The binder covers a patch of a Rhynchospora RING-type E3 ubiquitin transferase made of a helix and the strands and loops beside it. Every structure here, and every verdict on whether binding rises, falls or holds, comes from computation rather than measurement.

Target sequence: MDPTSRKDIKEKRISKGVMDGGDHSTIKCSTCFEALSPPISECTEGHAICSSCQLELPQDCVICSLQNIYTCAITLEKVAESAAFPCRNTKYGCCQFLSFSQMRLHESTCDYARFACPKQGCSFEGSKHKFIYHLAKHYSALIRVFGHDEQFSVKLCSSRDIMCLLSEDNFLYLIIRKITELGWAVSVVCVRPPEVSKPELRYELSLKCDEEFHLRLETRIESTTLSDGLPEDKHFLMIPSEFCSSGGVELNICIRKNPV

Starting binder, a 77-residue minibinder: MSRAMREDKRKVLQDVIDYLESSSDEEIELLKEYAKKNPNGIPVKGKEITPEGVRRWTFPQLVALLAVIMSFKKARQ

This is the structural model for those sequences.
């Protein structure tokens, strides 16, 4: 009987990529030890690394300590795709175990994702629809149902800083209006976890101020759980004060999902 | 649609129907006027706000209607 032969049998750490001692279907990044999701790279010795760690670390593999060229790990990506993983919202009651591709689809629509109320002094946190009801009941928020890729109009009122947009495929957006010395700064955010990168979302706002003066903004929509309050505006439409009446502003909007 | 989402749709639909069935015709007309004061409201041209009619609404439309009902009830307190 050979003790060294048992070291080979104790392969809890030996396969390509780092594996914990439990579920062999879970392949983990050699650097951060998080479950791997595509895109996955591997060094010349086959040690797997997630894309985030590859971007943050230089060229050396932490396991073999060699200056290595990382390539796409197509086989590991297929294995990771066949594995099932728990939803990030398991701690809130989601029982889903899904493949990588199914998880990407699920995360944008998970019923257990939690969202914080952005109103100052409010401690509410809840699911997407309970969040909508909270804003409507306690803050008189308006809700508009709309379709992606179609232009529609909304009226922004001087008395409200937030309006809800709910798409027919159940995406929730907020139109945020901030009052500044120059006028109204208007932007749109998506109420979803910022880790969800697909589908990519863009919006267009336009306003005809008079026959000779039109305003337009087209940019990306940022995603947020609002846990840190309303995000800082990086891009917004500035509506000059002379066009911001107490009767409100009629704004044209189109929200688009990029196909890829 | 997930089982949780189907259950939520059923509950939302039932809450809307229960409200409409327990309300007088006058109260329903007040609700409609309340919703129209907000021109960004429910985009359901031609649809009836009745127990029979709302069964044909989409889930997001029902969520929006229930939100308006909750806002309306709060405003009357």
């Amino acid at each position: 009987m050979d003790p060294t032969s048992r070291k080979d049998i104790k392969e809890k750490r030996i396969s390509k990529g780092v594996m914990d001692g439990g579920d062999h279907s879970t392949i983990k990044c050699s650097t951060c030890f998080e479950a791997l999701s595509p895109p996955i790279s591997e060094c010349t010795e086959g040690h797997a690394i997630c894309s985030s760690c590859q971007l943050e670390l230089p060229q050396d593999c932490v396991i073999c300590s060699l200056q290595n060229i990382y390539t796409c790990a197509i086989t590991l990506e297929k294995v990771a795709e066949s594995a099932a993983f728990p939803c990030r919202n398991t701690k809130y009651g989601c029982c889903q175990f899904l493949s990588f591709s199914q998880m990407r689809l699920h995360e944008s629509t998970c019923d257990y994702a939690r969202f914080a109320c952005p109103k100052q002094g409010c401690s509410f946190e809840g699911s997407k629809h309970k969040f909508i009801y909270h804003l409507a009941k306690h803050y008189s928020a308006l809700i508009r149902v709309f379709g992606h890729d179609e232009q529609f109009s909304v009226k922004l009122c001087s008395s409200r800083d937030i309006m809800c947009l709910l798409s027919e495929d159940n995406f929730l957006y907020l139109i945020i209006r901030k009052i500044t010395e120059l006028g109204w700064a208007v932007s749109v955010v998506c109420v979803r976890p910022p880790e969800v990168s697909k589908p990519e979302l863009r919006y267009e706002l336009s306003l005809k101020c008079d026959e000779e003066f039109h305003l337009r903004l087209e940019t990306r929509i940022e995603s947020t759980t609002l846990s840190d309050g309303l995000p800082e505006d990086k891009h917004f439409l500035m509506i000059p004060s002379e066009f911001c009446s107490s009767g409100g502003v009629e704004l044209n909007i189109c929200i688009r999902k990029n196909p890829v | 649609m997930s089982r949780a989402m189907r259950e939520d749709k059923r509950k939302v639909l039932q809450d809307v129907i229960d409200y409409l069935e327990s309300s007088s015709d006058e109260e329903i007309e007040l609700l409609k006027e309340y919703a129209k004061k907000n021109p960004n409201g429910i985009p359901v041209k031609g649809k009836e706000i009745t127990p029979e009619g709302v069964r044909r609404w989409t889930f997001p439309q029902l969520v929006a209607l229930l939100a308006v009902i909750m806002s309306f009830k709060k405003a009357r307190q």

Residues numbered above 100 are the target's; all others are the binder's. At the start, binder helix 4 lies against target H129, I132, Y133 and L166, helix 1 reaches H129, and a loop around N40 meets V154 and K155. Each design is compared with the parent, the best design so far.

## Design 1

What happens with M5Y in helix 1 and F59Q in helix 4?

Prediction: The pair is damaging. Y5 only grazes N170, as methionine did. Q59 hydrogen-bonds to H129 and N170, but gives up phenylalanine's packing against H129. Polar bonds may be poor compensation for a ring, although either substitution could be responsible.

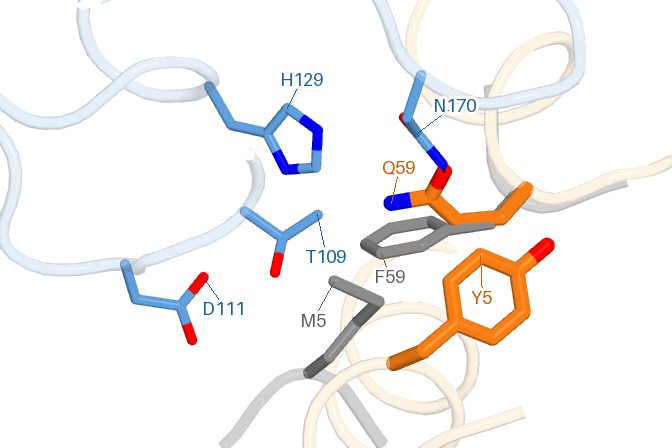
F59Q and M5Y near target D111, H129 and N170, with old side chains gray, new ones orange and target residues blue. Throughout, dashed lines are the polar contacts of just the one model drawn; the text counts only contacts that most of the models share.

## Design 2

How does the binder fare with S2R, A4T and M5V near its N-terminus, plus Q61P in helix 4?

Prediction: The set is severely damaging, and no reliable binding arrangement emerges. In the parent, S2 hydrogen-bonds to D111 and Q61 to E168. Proline cannot donate that second bond and may strain the helix, but its share of the loss is unknown.

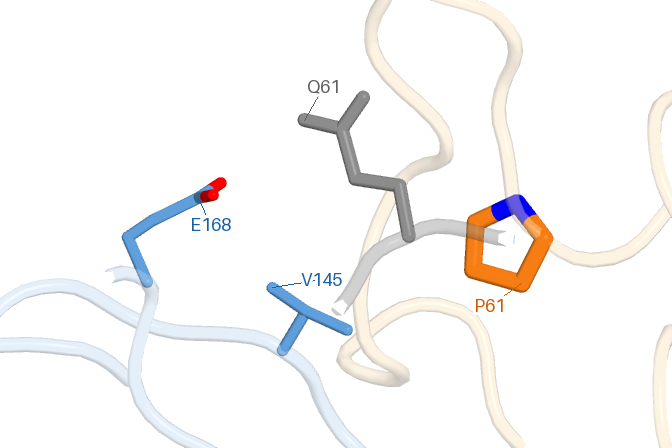
Q61P, overlaid on the parent's pose, near target V145 and E168.

## Design 3

What about D8N in helix 1 with F59H in helix 4?

Prediction: Heavy damage follows, leaving the binder's placement uncertain. Both original residues meet H129, D8 through a hydrogen bond and F59 through packing. The replacements keep similar shapes, so losing the charge or making the ring more polar may matter.

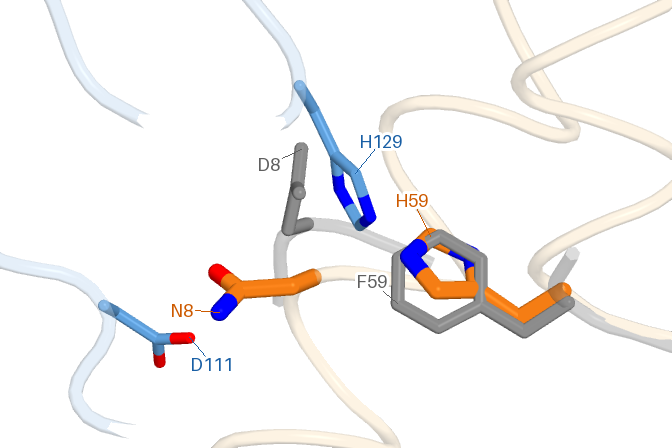
D8N and F59H, overlaid on the parent's pose, near target D111 and H129.

## Design 4

What do K11L in helix 1 and S71D in helix 4 bring?

Prediction: They are advantageous, and this design becomes the parent. Neither lysine nor leucine at 11 holds a persistent target contact. S71 only brushed A136, K137 and S140, whereas D71 forms a salt bridge with R160. D8 also gains a bridge to K130, and M5 and D8 settle against H129, though some packing elsewhere is lost. Charge pairing may help, but the substitutions are not separated.

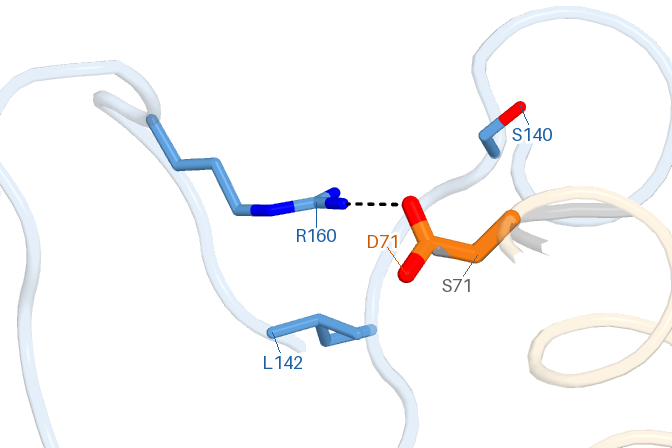
S71D near target S140, L142 and R160, with the old binder overlaid on the new pose.

## Design 5

Suppose D8S in helix 1 joins P60W, Q61E and D71Q in helix 4?

Prediction: The result is strongly damaging, with no dependable pose. The acids that paired with K130 and R160 are gone. A bulky tryptophan replaces the proline nestled against V145, L166 and E168, and E61 could repel E168, the glutamine's former partner. Any of these might contribute.

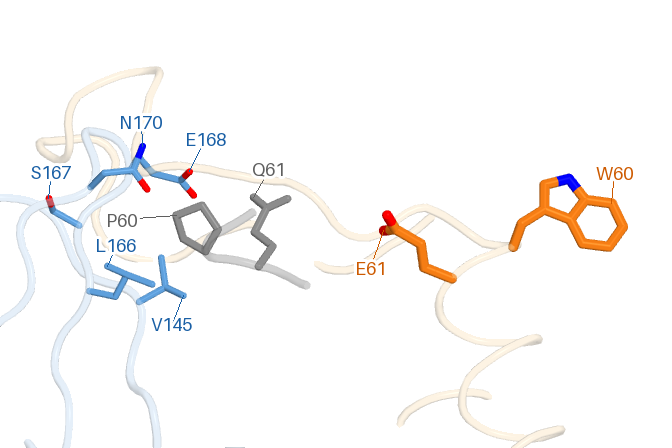
P60W and Q61E, overlaid on the parent's pose, near target V145, L166, E168 and N170.

## Design 6

Where does the loop substitution P39A lead, together with F59Y, A67K and K74E in helix 4?

Prediction: This combination is damaging. A39 loses proline's contact with K155, and E74 loses a faint one with S140. K67 keeps alanine's partners, A136 and I143, while Y59 adds a hydrogen bond to H129. The pose shifts and the N-terminus rearranges around D111, obscuring the cause.

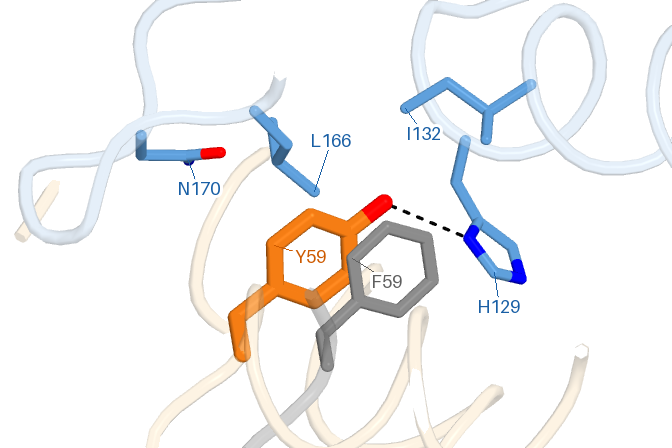
F59Y near target H129, I132, L166 and N170.

## Design 7

How does helix 4 respond to F59Y, P60K, Q61K and M70N?

Prediction: The changes prove damaging. Y59, K60 and N70 make new hydrogen bonds to the backbones of H129, E168 and A136, respectively. However, K61 and T58 no longer bond to E168, and position 70 leaves K137. New bonds need not outweigh the contacts they displace.

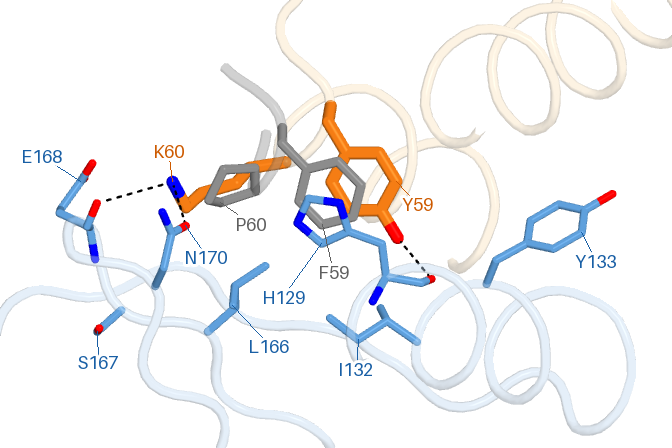
P60K and F59Y near target H129, I132, L166, E168 and N170.

## Design 8

What comes of A4V and V12I in helix 1, N38D in the loop and F59L in helix 4?

Prediction: They are highly damaging. V4 gains packing against D111 and Y112, L59 still meets H129, and D38 loses only a light touch on L142. But position 12 moves from Y133 to H129, and D15 loses its packing with Y133 and its salt bridge to K137. Helix 1 may sit less well along the target helix.

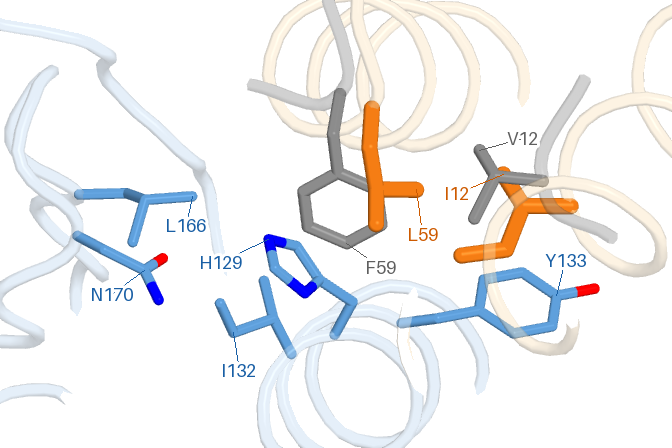
F59L and V12I near target H129, I132 and Y133.

## Design 9

What is the effect of M5Q in helix 1, P39A in the loop, and D71S and K74Q in helix 4?

Prediction: The damage is large. Q5 keeps methionine's partners and adds a hydrogen bond to D111, S71 trades the R160 bridge for a backbone bond to S140, and position 74 still skims S140. The loop suffers more: A39 leaves K155, and N40 loses V154, M163 and its bond to the K155 backbone. Proline's rigidity may help hold this loop in place.

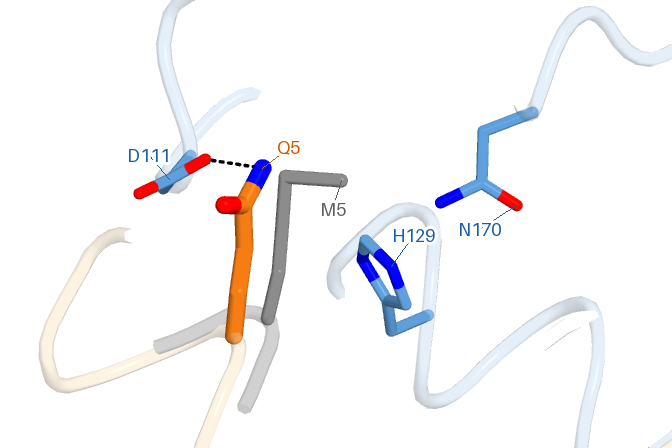
M5Q near target D111, H129 and N170.

## Design 10

What if D8W in helix 1 and N40W in the loop accompany F59Q and P60M in helix 4?

Prediction: This is severely damaging, and the binder cannot be placed with confidence. All four original residues are in contact: D8 with H129 and K130, N40 with V154, K155 and M163, F59 with H129, and P60 with V145, L166 and E168. Crowding by the tryptophans is one possible cause.

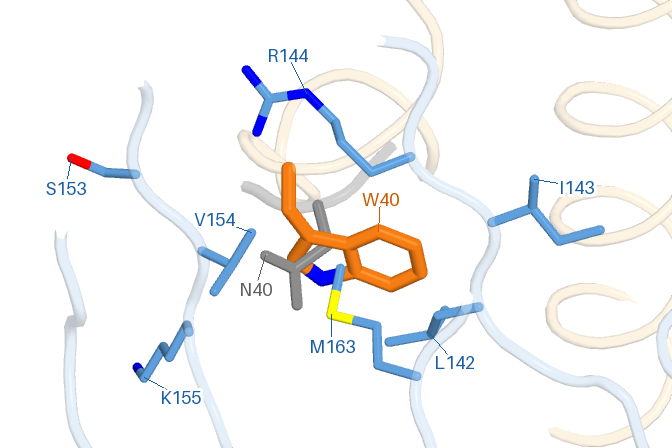
N40W, overlaid on the parent's pose, near target V154, K155 and M163.

## Design 11

How do V12I and D15P in helix 1 combine with I42L in the loop and F59L in helix 4?

Prediction: Together they are very damaging. I12 and L59 keep their partners, Y133 and H129, and position 42 loses only marginal contacts. P15, however, forfeits aspartate's hydrogen bond and packing with Y133 and its salt bridge to K137. Proline may also bend the helix.

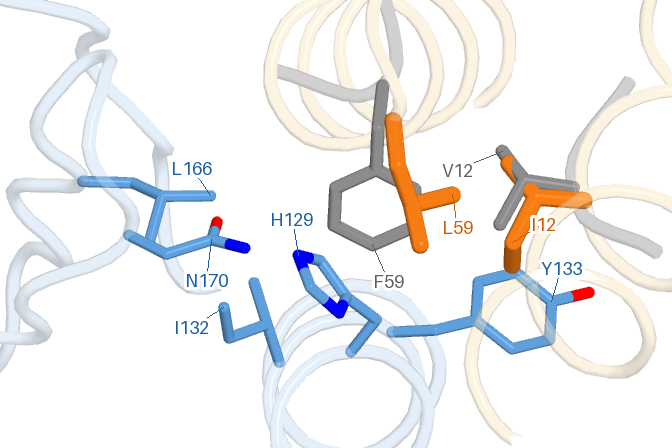
F59L and V12I near target H129, Y133 and L166.

## Design 12

What follows from M5L in helix 1 and D71S in helix 4?

Prediction: The pair is tolerated, with about equal binding, and the parent stays. Leucine lies against D111 and H129 as methionine did. S71 gives up the R160 salt bridge, and S2 its bond to D111. That bridge therefore seems dispensable, which cautions against crediting it for design 4.

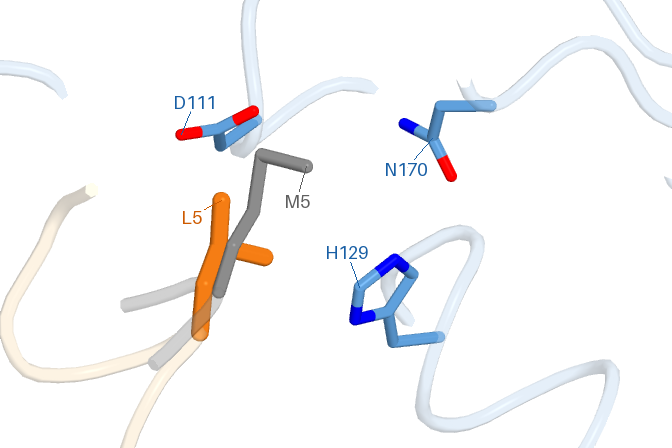
M5L near target D111, H129 and N170.

## Design 13

What do N40R in the loop and L66H in helix 4 do?

Prediction: They do major damage. R40 makes a backbone-to-backbone bond with V145 in place of asparagine's contacts with V154, K155 and M163. H66 loses leucine's packing against Y133, and D15 loses its own. A more polar side chain may cover this aromatic surface poorly, though the loop change could matter as much.

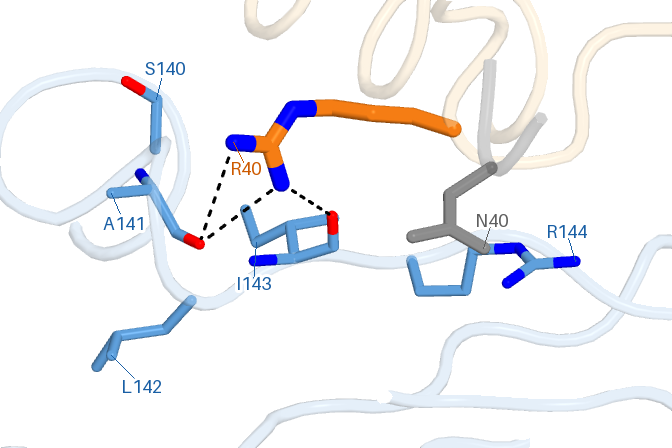
N40R near target L142, I143 and R144, with the old binder overlaid on the new pose.

## Design 14

What should we expect from M5E and D8A in helix 1, L30E in helix 2 and F59Y in helix 4?

Prediction: All four together are tolerated, and the parent is unchanged. E5 and Y59 stay against H129 and add hydrogen bonds, to N170 and H129 respectively. Position 30 remains off the interface. A8 still touches H129 without the K130 salt bridge, suggesting that this charge pair is optional too.

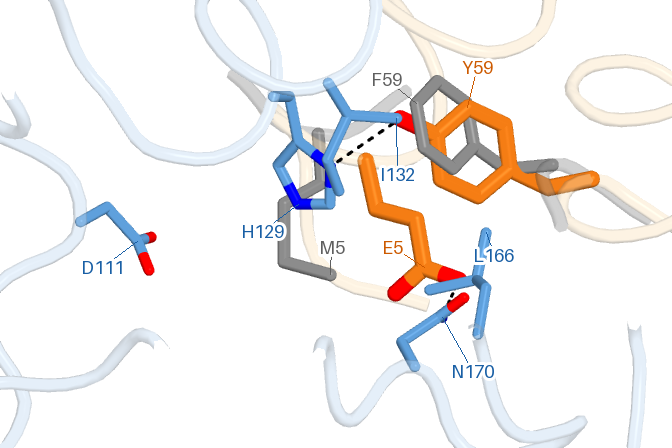
F59Y and M5E near target D111, H129 and N170.

## Design 15

What happens when R3P and D8A in helix 1 join K45R in the loop and M70Q in helix 4?

Prediction: The combination is advantageous and becomes the new parent. P3 lightly touches Y112, A8 rests against H129 and K130, R45 stays clear of the target, and Q70 keeps K137 but leaves S140. S2 and A4 gain packing against D111, and L11 against Y133, while the loop leaves V154 and K155. Alanine may let helix 1 sit closer, but no single substitution can claim the gain.

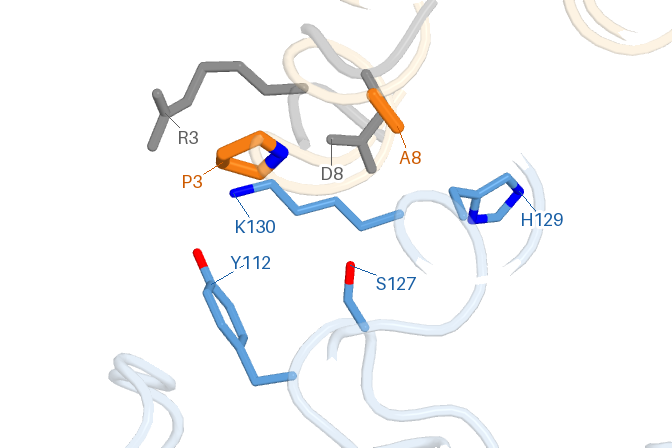
D8A and R3P near target Y112, H129 and K130.

## Design 16

How does this parent take A8F in helix 1, I42V in the loop, and V63T and A67V in helix 4?

Prediction: The substitutions are severely damaging, and no trustworthy pose remains. F8 adds bulk where alanine met H129 and K130, and T63 brings a hydroxyl to valine's hydrophobic seat on I132 and L166. Both are plausible causes, while I42 and A67 made only light contacts.

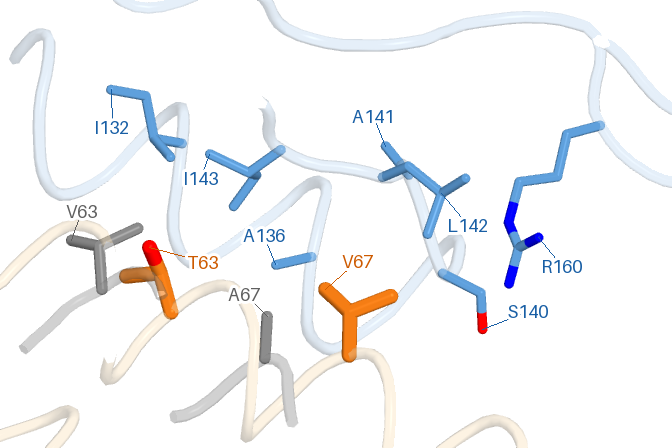
V63T and A67V, overlaid on the parent's pose, near target I132, A136 and S140.

## Design 17

What results from A8M in helix 1 and F59Y in helix 4?

Prediction: This pair is damaging. M8 keeps H129 and K130 and also reaches Y133. Y59 hydrogen-bonds to H129 but loses phenylalanine's contact with I132, and the loop slips from R144 and I143 toward V154 and K155. Larger side chains may unsettle the fit, though tyrosine was tolerated alongside A8 in design 14.

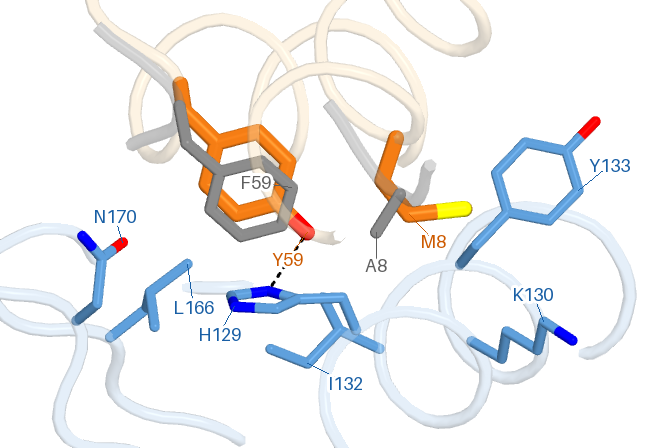
F59Y and A8M near target H129, K130, I132 and Y133.

## What the target wants

Design 15 is the best overall, with a confidently modelled interface and far better predicted binding than the start. It carries R3P, D8A, K11L, K45R, M70Q and S71D.

Final sequence: MSPAMREAKRLVLQDVIDYLESSSDEEIELLKEYAKKNPNGIPVRGKEITPEGVRRWTFPQLVALLAVIQDFKKARQ

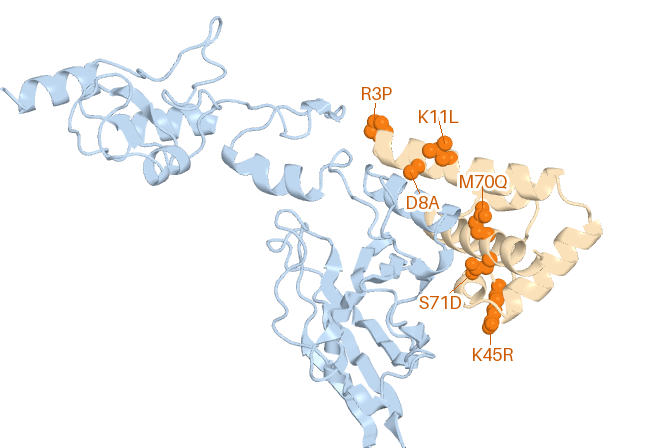
The final complex, with the target pale blue, the binder pale orange and side chains that differ from the start as orange spheres.

The predictions favor nonpolar cover for the target helix and its neighboring strands. F59 meets H129 and I132, V63 meets I132 and L166, and P60 fits against L166, E168 and N170. L11, V12 and L66 surround Y133, and a small alanine at 8 suits H129 and K130.

Among the polar contacts, they favor keeping aspartate at 15, bonded to Y133 and K137, and asparagine at 40, bonded to the backbone of I143 and V145, with P39 beside it. Positions 5 and 71 appear more forgiving, and salt bridges from 8 and 71 seem unnecessary.

They disfavor bulk at 8, proline at 15 or 61, more polar residues at 63 and 66, and replacing P39, N40 or P60. No design that replaces F59 improves on its parent, even with added hydrogen bonds. Because substitutions always come in groups, each of these preferences remains an inference.